The target was an iron-sulfur cluster assembly accessory protein from a Betaproteobacteria bacterium.

Target sequence: MITITQNAAERIRQSATESGMESPVLRVAAKPAADGTLEFGMGFDQERPGDTTVKLDGIVVVVAEPSREYVEGTRIDFVEMEPGDFRFIFAPAGEAGEP

Starting minibinder: MLEKVVKEIKKQIKGYIKELNKKKYKVKLDAKEYGKRIYIQITIYKGKKQVNFFVMQLSKDDEESYDELYFMVEDFLKNVLN

Predicted structure:
């Protein structure tokens, strides 16, 4: 299953409100890179046929079939990478504390 | 590497940005490298209001896989245009 930290969920909900969305749909995509790590993409979208849908902290998260196995166990966080620079990060299962 | 990725993304989406600008949207692309990863954020504004965003976390060492991520960026922008 995919998880979202409290920090990330709060920022996503804030962003949805700024965008005028009362019921935001968040698309998360993932694929393997040649070096064996995973690459990720995320943004507001709408549900599409064949999506896997999960509701997390009031956020409807959708994942297309090609991404389903790669998002499994991923934690989404919102982290201050350096002073004043905040980014969403995607941590596969077993990774922790990585900015 | 970061400059190459950003330059290629901007090149691929230039037409979509022009269409968005015609509809009074502004597109901001921001990218940073941290460790072995590249973090990209694209934010769409109408006036002072953010109307959508898209983020990517990429591997610095995998130039050839970026083609699929470029298609994801295009798909995102097409969705905003609709």
């Amino acid at each position: 299953m995919i998880t979202i930290t409290q920090n990330a969920a709060e920022r996503i909900r804030q962003s949805a409100t700024e965008s005028g969305m009362e019921s935001p749909v968040l698309r998360v995509a993932a694929k393997p890179a040649a070096d064996g790590t995973l690459e990720f993409g995320m943004g507001f979208d709408q549900e599409r046929p064949g999506d896997t849908t999960v509701k997390l902290d009031g956020i409807v998260v959708v994942v297309a079939e090609p991404s389903r196995e790669y998002v499994e166990g991923t934690r989404i966080d919102f982290v201050e990478m350096e002073p004043g620079d905040f980014r969403f990060i995607f941590a596969p299962a077993g990774e922790a504390g990585e900015p | 590497m970061l400059e190459k990725v950003v330059k290629e993304i901007k090149k691929q989406i230039k037409g979509y940005i022009k269409e968005l600008n015609k509809k009074k949207y502004k597109v901001k692309l921001d990218a940073k490298e941290y460790g072995k990863r590249i973090y990209i954020q694209i934010t769409i504004y109408k006036g002072k209001k953010q109307v959508n965003f898209f983020v990517m976390q990429l591997s610095k060492d995998d130039e050839e896989s970026y083609d699929e991520l470029y298609f994801m960026v295009e798909d995102f922008l097409k969705n905003v245009l609709n």

All structures and binding effects were predicted from modelled interfaces rather than measured.

Once p.Lys32Asp/p.Phe53Gln was made, the binder was predicted to grip the target about as tightly as the starting design, which remained the template. On the binder's first strand, Lys32 had formed salt bridges with target Glu82 and Asp85, whereas Asp32 paired with target Arg87. On the third strand, Phe53 had rested against target Ser15, Met42, Phe44 and Phe88, a patch that Gln53 only grazed. The new charge pairing may have offset the lost packing.

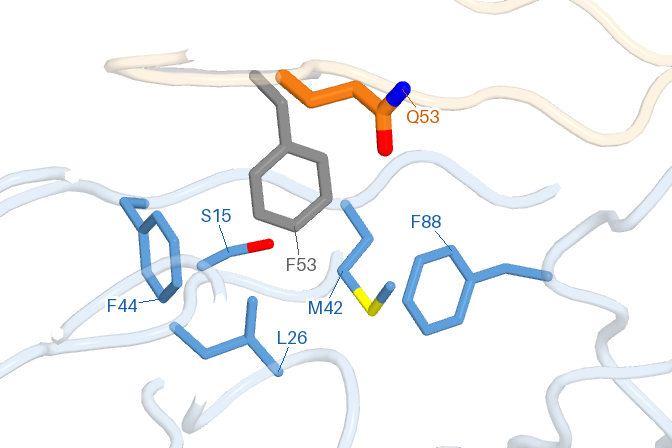
The p.Phe53Gln replacement (old side chain gray, new orange) beside target Ser15, Met42, Phe44 and Phe88 (blue). Here and below, any dashes link polar atoms that lie close in one sampled model; the discussion ignores those that don't recur across predictions.

The p.Tyr66Leu variant was no different from the template in predicted binding. Tyr66, on the binder's second helix, had merely brushed target Glu39, and leucine made no lasting contact, so there was probably little to lose.

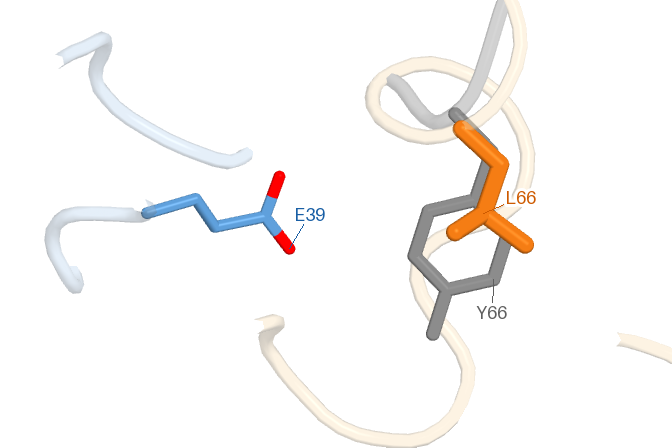
The p.Tyr66Leu replacement with target Glu39.

With p.Ser59Asp, the binder was expected to bind much as the template did. Ser59, ending the third strand, had hydrogen-bonded to target Asp35. Aspartate bonded to target Thr37 instead and kept the backbone bond to Glu39, but placed its negative charge near Asp35, apparently an even trade.

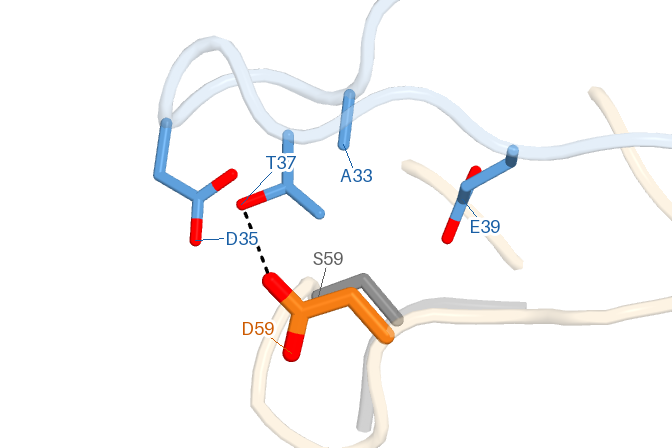
The p.Ser59Asp replacement among target Ala33, Asp35, Thr37 and Glu39.

After p.Leu69Trp, the modelled grip was tighter than the template's. From the second helix, Leu69 had reached only target Lys31. Tryptophan spread across target Ala29, Lys31, Glu39, Phe40 and Gly41 and hydrogen-bonded to Glu39, while binder Ser65 lost its bond to that residue. Small residues such as alanine and glycine leave room on a strand's surface, which the broad indole ring probably filled. This variant became the template.

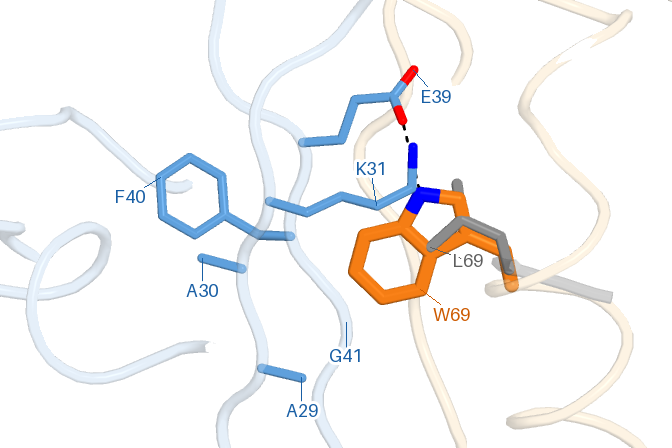
The p.Leu69Trp replacement with target Ala29, Lys31, Glu39, Phe40 and Gly41.

The p.Phe53Trp/p.Leu58Tyr variant was a weaker predicted binder than the template. Trp53 kept phenylalanine's partners and added a hydrogen bond to target Ser15, while Tyr58 lay against target Glu39 as leucine had. Elsewhere, binder Lys49, Gln50 and Ser59 lost contacts with target Glu18, Ser19 and Thr37, respectively. Extra bulk may have shifted the third strand, although neither replacement could be blamed individually.

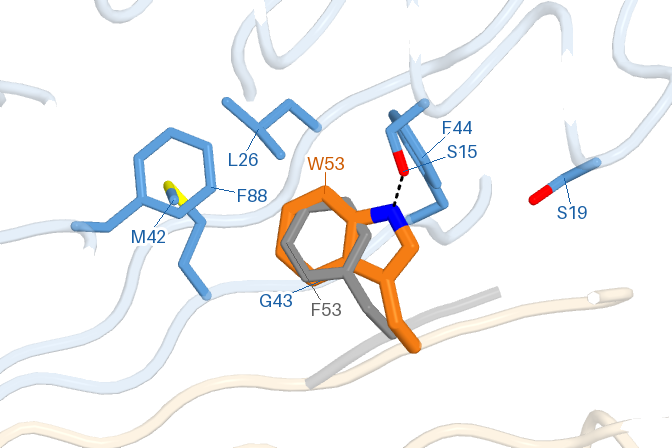
The p.Phe53Trp replacement among target Ser15, Met42, Phe44 and Phe88.

With p.Lys32Asn/p.Tyr39Ala, the binder was predicted to bind more loosely than the template. Asn32 gave up lysine's salt bridge to target Glu82 but touched Met81 and hydrogen-bonded to Arg87. Tyr39, on the binder's second strand, had covered target Met81, Arg87 and Ile89, none of which alanine held on to. Removing the ring from this largely nonpolar surface was the likelier cause, though it was not tested alone.

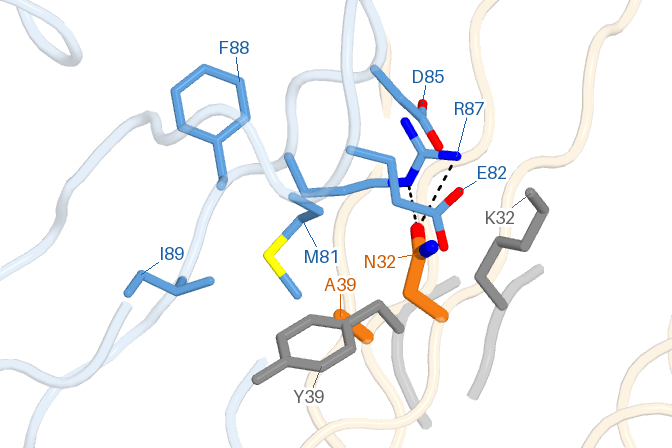
The p.Lys32Asn/p.Tyr39Ala replacements near target Met81, Glu82, Arg87 and Ile89.

Once p.Tyr39Phe/p.Phe54Met was introduced, the computed grip roughly matched the template's. Phe39 preserved the packing against target Met81, Arg87 and Ile89, suggesting that the ring mattered more than the hydroxyl. On the third strand, Phe54 had lain over target Gly41 and Met42. Methionine made only glancing contact with the target, but binder Met72 now reached Gly41, perhaps compensating.

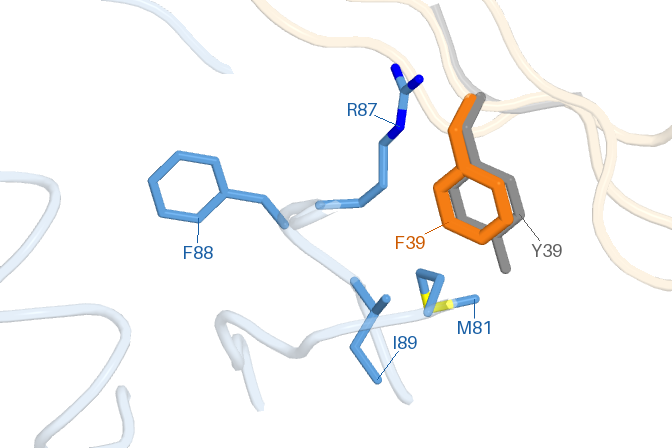
The p.Tyr39Phe replacement beside target Met81, Arg87 and Ile89.

The p.Lys32Leu variant was predicted to be about as strong a binder as the template. Leucine exchanged the salt bridge to target Glu82 for packing on Met81 and still leaned on Arg87. Nearby, binder Asp30 traded its salt bridge with Arg87 for a backbone hydrogen bond and no longer sat close to the like-charged target Asp85. Gains and losses seemed to balance.

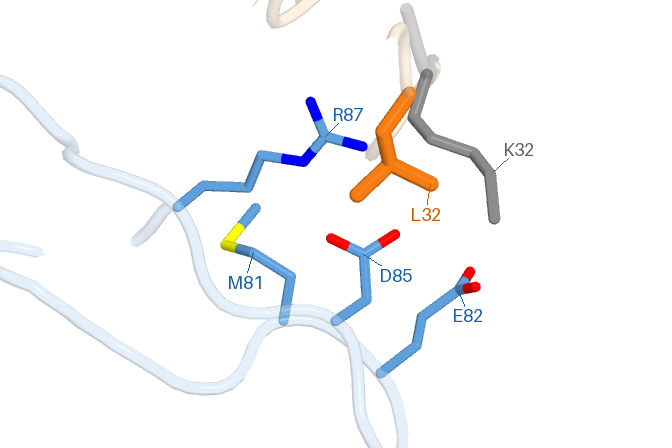
The p.Lys32Leu replacement among target Met81, Glu82, Asp85 and Arg87.

For p.Asp62Asn, predicted binding stayed at the template's level. This binder loop residue kept its hydrogen bond to the backbone of target Ala34, and the neutral amide turned an unfavorable approach to target Glu39 into a hydrogen bond. Charges near solvent are often screened, which could explain why this achieved so little.

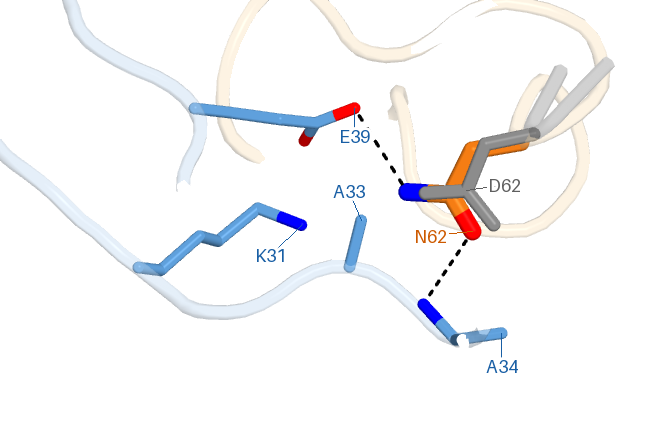
The p.Asp62Asn replacement near target Ala33, Ala34 and Glu39.

After p.Phe54Ser, the binder was expected to hold the target more loosely than the template did. Serine lost the ring's packing on target Gly41 and Met42, and binder Phe53 lost touch with Met42, although binder Phe76 gained contact there. Methionine had shed similar contacts without a net penalty, so contacts alone did not explain the drop. A large nonpolar side chain may have been needed to support the binder's own packing.

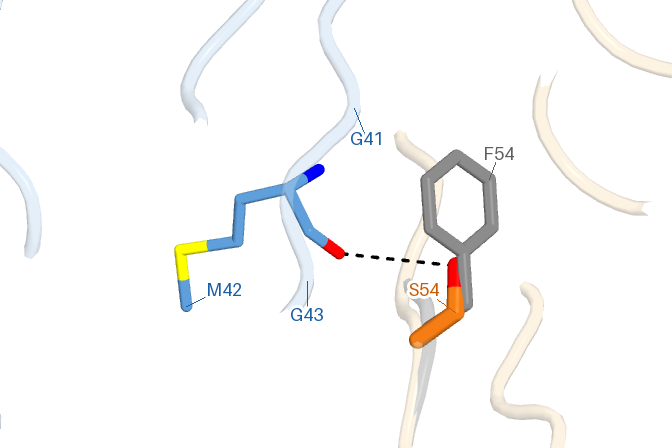
The p.Phe54Ser replacement over target Gly41, Met42 and Gly43.

The p.Tyr34Lys/p.Gln50Glu variant was comparable to the template in modelled binding. On the first strand, Tyr34 had hydrogen-bonded to target Glu82 and Asp85, whereas lysine bonded to the backbone of Met81 and touched Pro99. On the third strand, Glu50 converted glutamine's hydrogen bond with target Arg11 into a salt bridge, but brought a negative charge near target Glu18.

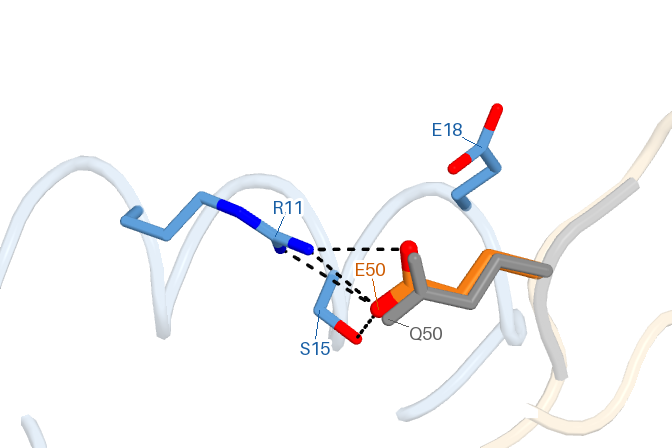
The p.Gln50Glu replacement with target Arg11, Ser15 and Glu18.

With p.Lys32Ala/p.Asn52Gln, the binder was computed to bind just like the template. Alanine dropped the salt bridge to target Glu82 and scarcely reached Arg87. On the third strand, Gln52 kept asparagine's packing on target Phe44 and added a hydrogen bond to its backbone. Again, the charge of binder Lys32 appeared dispensable.

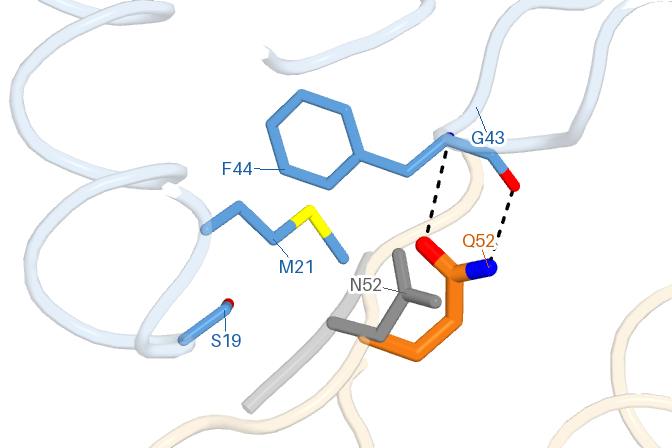
The p.Asn52Gln replacement near target Ser19, Met21, Gly43 and Phe44.

Once p.Gln50Thr/p.Val51Gln was made, the predicted grip was about as tight as the template's. The shorter Thr50 gave up hydrogen bonds to target Arg11 and Ser15 and engaged Glu18, while Gln51 rested on target Ser19 in place of valine's backbone bond. This polar target helix seemed to accept alternative bonding arrangements.

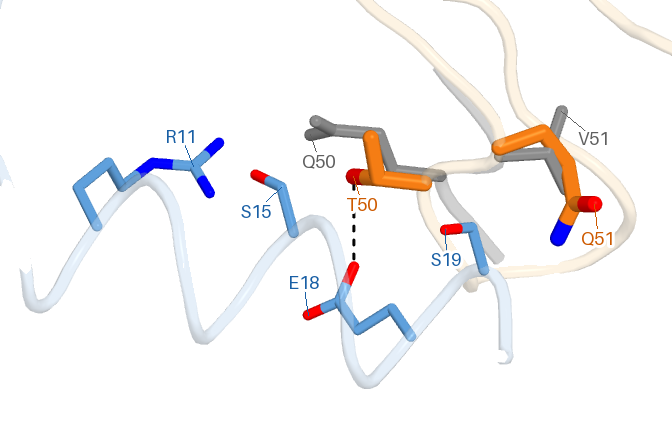
The p.Gln50Thr/p.Val51Gln replacements beside target Arg11, Ser15, Glu18 and Ser19.

The p.Gln50Glu variant was indistinguishable from the template in predicted strength. Glutamate again formed a salt bridge with target Arg11 and kept the hydrogen bond to Ser15. Repulsion from target Glu18 may have cancelled the gain in this setting.

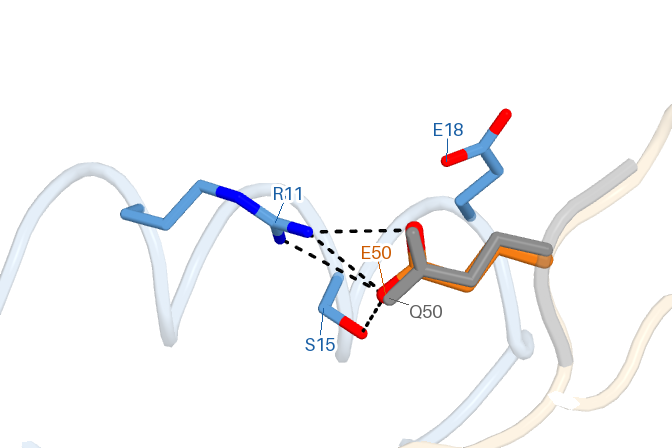
The p.Gln50Glu replacement among target Arg11, Ser15 and Glu18.

For p.Tyr34Phe/p.Asn79Asp, binding was expected to resemble the template's. Phe34 retained packing on target Met81 and Glu82 but lost tyrosine's hydrogen bonds. On the second helix, Asp79 replaced a hydrogen bond to target Asp45 with a salt bridge to Arg48, while remaining near the negative Asp45. Here too, an added charge met both attraction and repulsion.

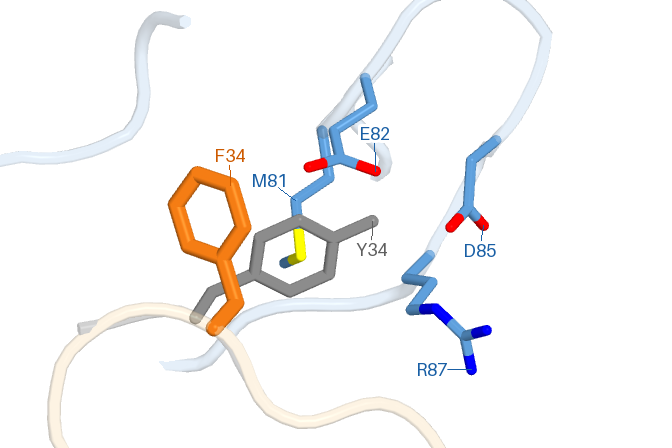
The p.Tyr34Phe replacement near target Met81, Glu82 and Asp85.

After p.Asn52Ser/p.Ser65Gly, the binder was predicted to grip more tightly than the template. Ser52 had only faint contact with target Phe44, on which asparagine had packed. Gly65, on the second helix, kept serine's backbone hydrogen bond to target Lys31. No contact was gained, so the contacts did not explain the improvement, and neither replacement could be credited alone. Both joined Trp69 in the new template.

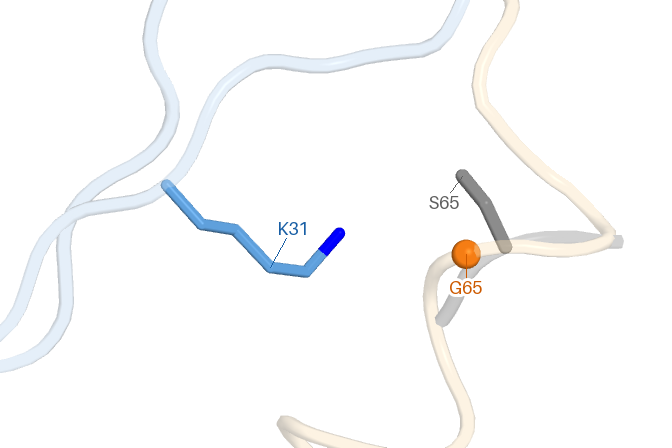
The p.Ser65Gly replacement next to target Lys31.

The p.Tyr34Gln/p.Glu68Tyr variant was on a par with that template in computed binding. Gln34 stayed against target Met81 but lost tyrosine's contacts with Glu82 and Asp85, while binder Lys32 picked up a salt bridge to Asp85. On the second helix, Tyr68 lay against target Lys31 just as glutamate had, so the ring apparently added little.

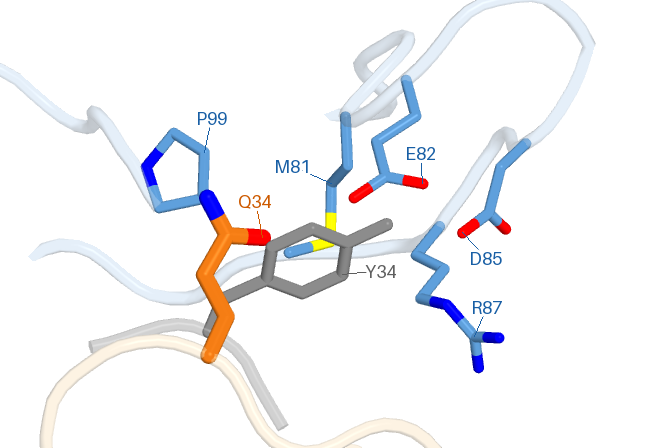
The p.Tyr34Gln replacement with target Met81, Glu82 and Asp85.

With p.Lys32Leu/p.Gln50Glu, the binder was predicted to bind more tightly than the template. Leu32 exchanged the salt bridge to target Glu82 for packing on Met81, and binder Asp30 again drew away from target Asp85. Glu50, where glutamine had bonded only to target Arg11, formed a salt bridge with it and hydrogen bonds involving Ser15 and Glu18. Each replacement had been neutral alone on the earlier template, so small gains may have added up, or the intervening replacements may have changed the fit. Both were kept.

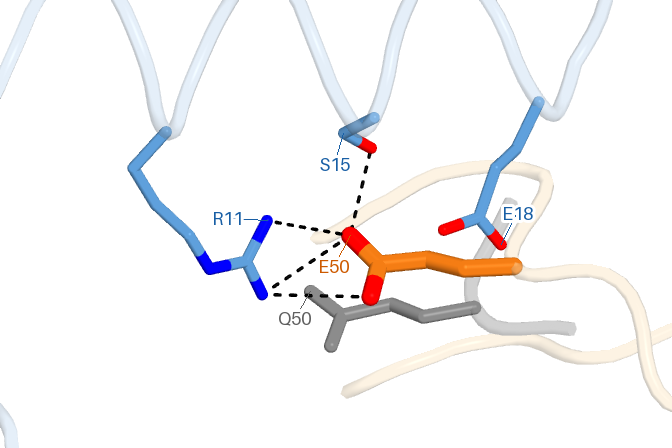
The p.Gln50Glu replacement beside target Arg11, Ser15 and Glu18.

The best design overall carried p.Lys32Leu/p.Gln50Glu/p.Asn52Ser/p.Ser65Gly/p.Leu69Trp. It was predicted to bind far better than the starting design, with a confidently modelled interface.

Final minibinder: MLEKVVKEIKKQIKGYIKELNKKKYKVKLDALEYGKRIYIQITIYKGKKEVSFFVMQLSKDDEEGYDEWYFMVEDFLKNVLN

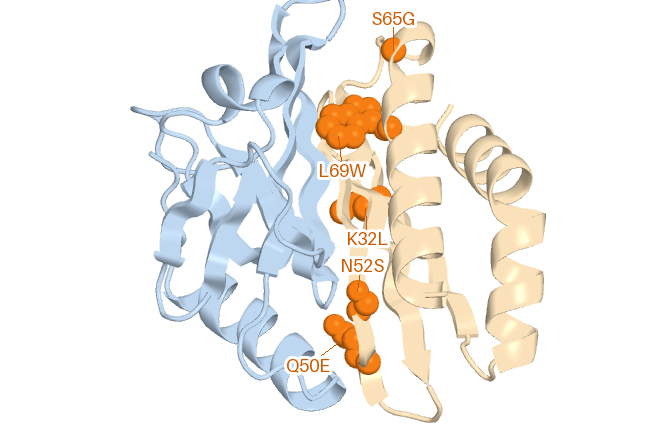
The final complex, with the target pale blue, the binder pale orange and the replaced side chains as orange spheres.

The predictions favored a binder whose third strand paired with the target's, through backbone bonds from binder Val55 and Gln57 to target Met42 and Phe40, although those binder positions were never varied. Around that pairing, they favored tryptophan at binder position 69 over target Ala29 and Gly41, the only gain traced to a single replacement. They also appeared to favor a large nonpolar side chain at binder position 54 and an aromatic ring at 39 against target Met81 and Ile89. Binder Leu32 near target Met81 and Glu50 near target Arg11 were favored together, as were the small Ser52 and Gly65.

Predicted binding suffered with serine at binder position 54, in the variant with alanine at 39, and with larger rings at 53 and 58 together, making these the choices to avoid. Binder positions 34, 59, 62, 66, 68 and 79 tolerated the replacements tried, and a new salt bridge alone did not ensure a predicted gain where the target offered both charges side by side.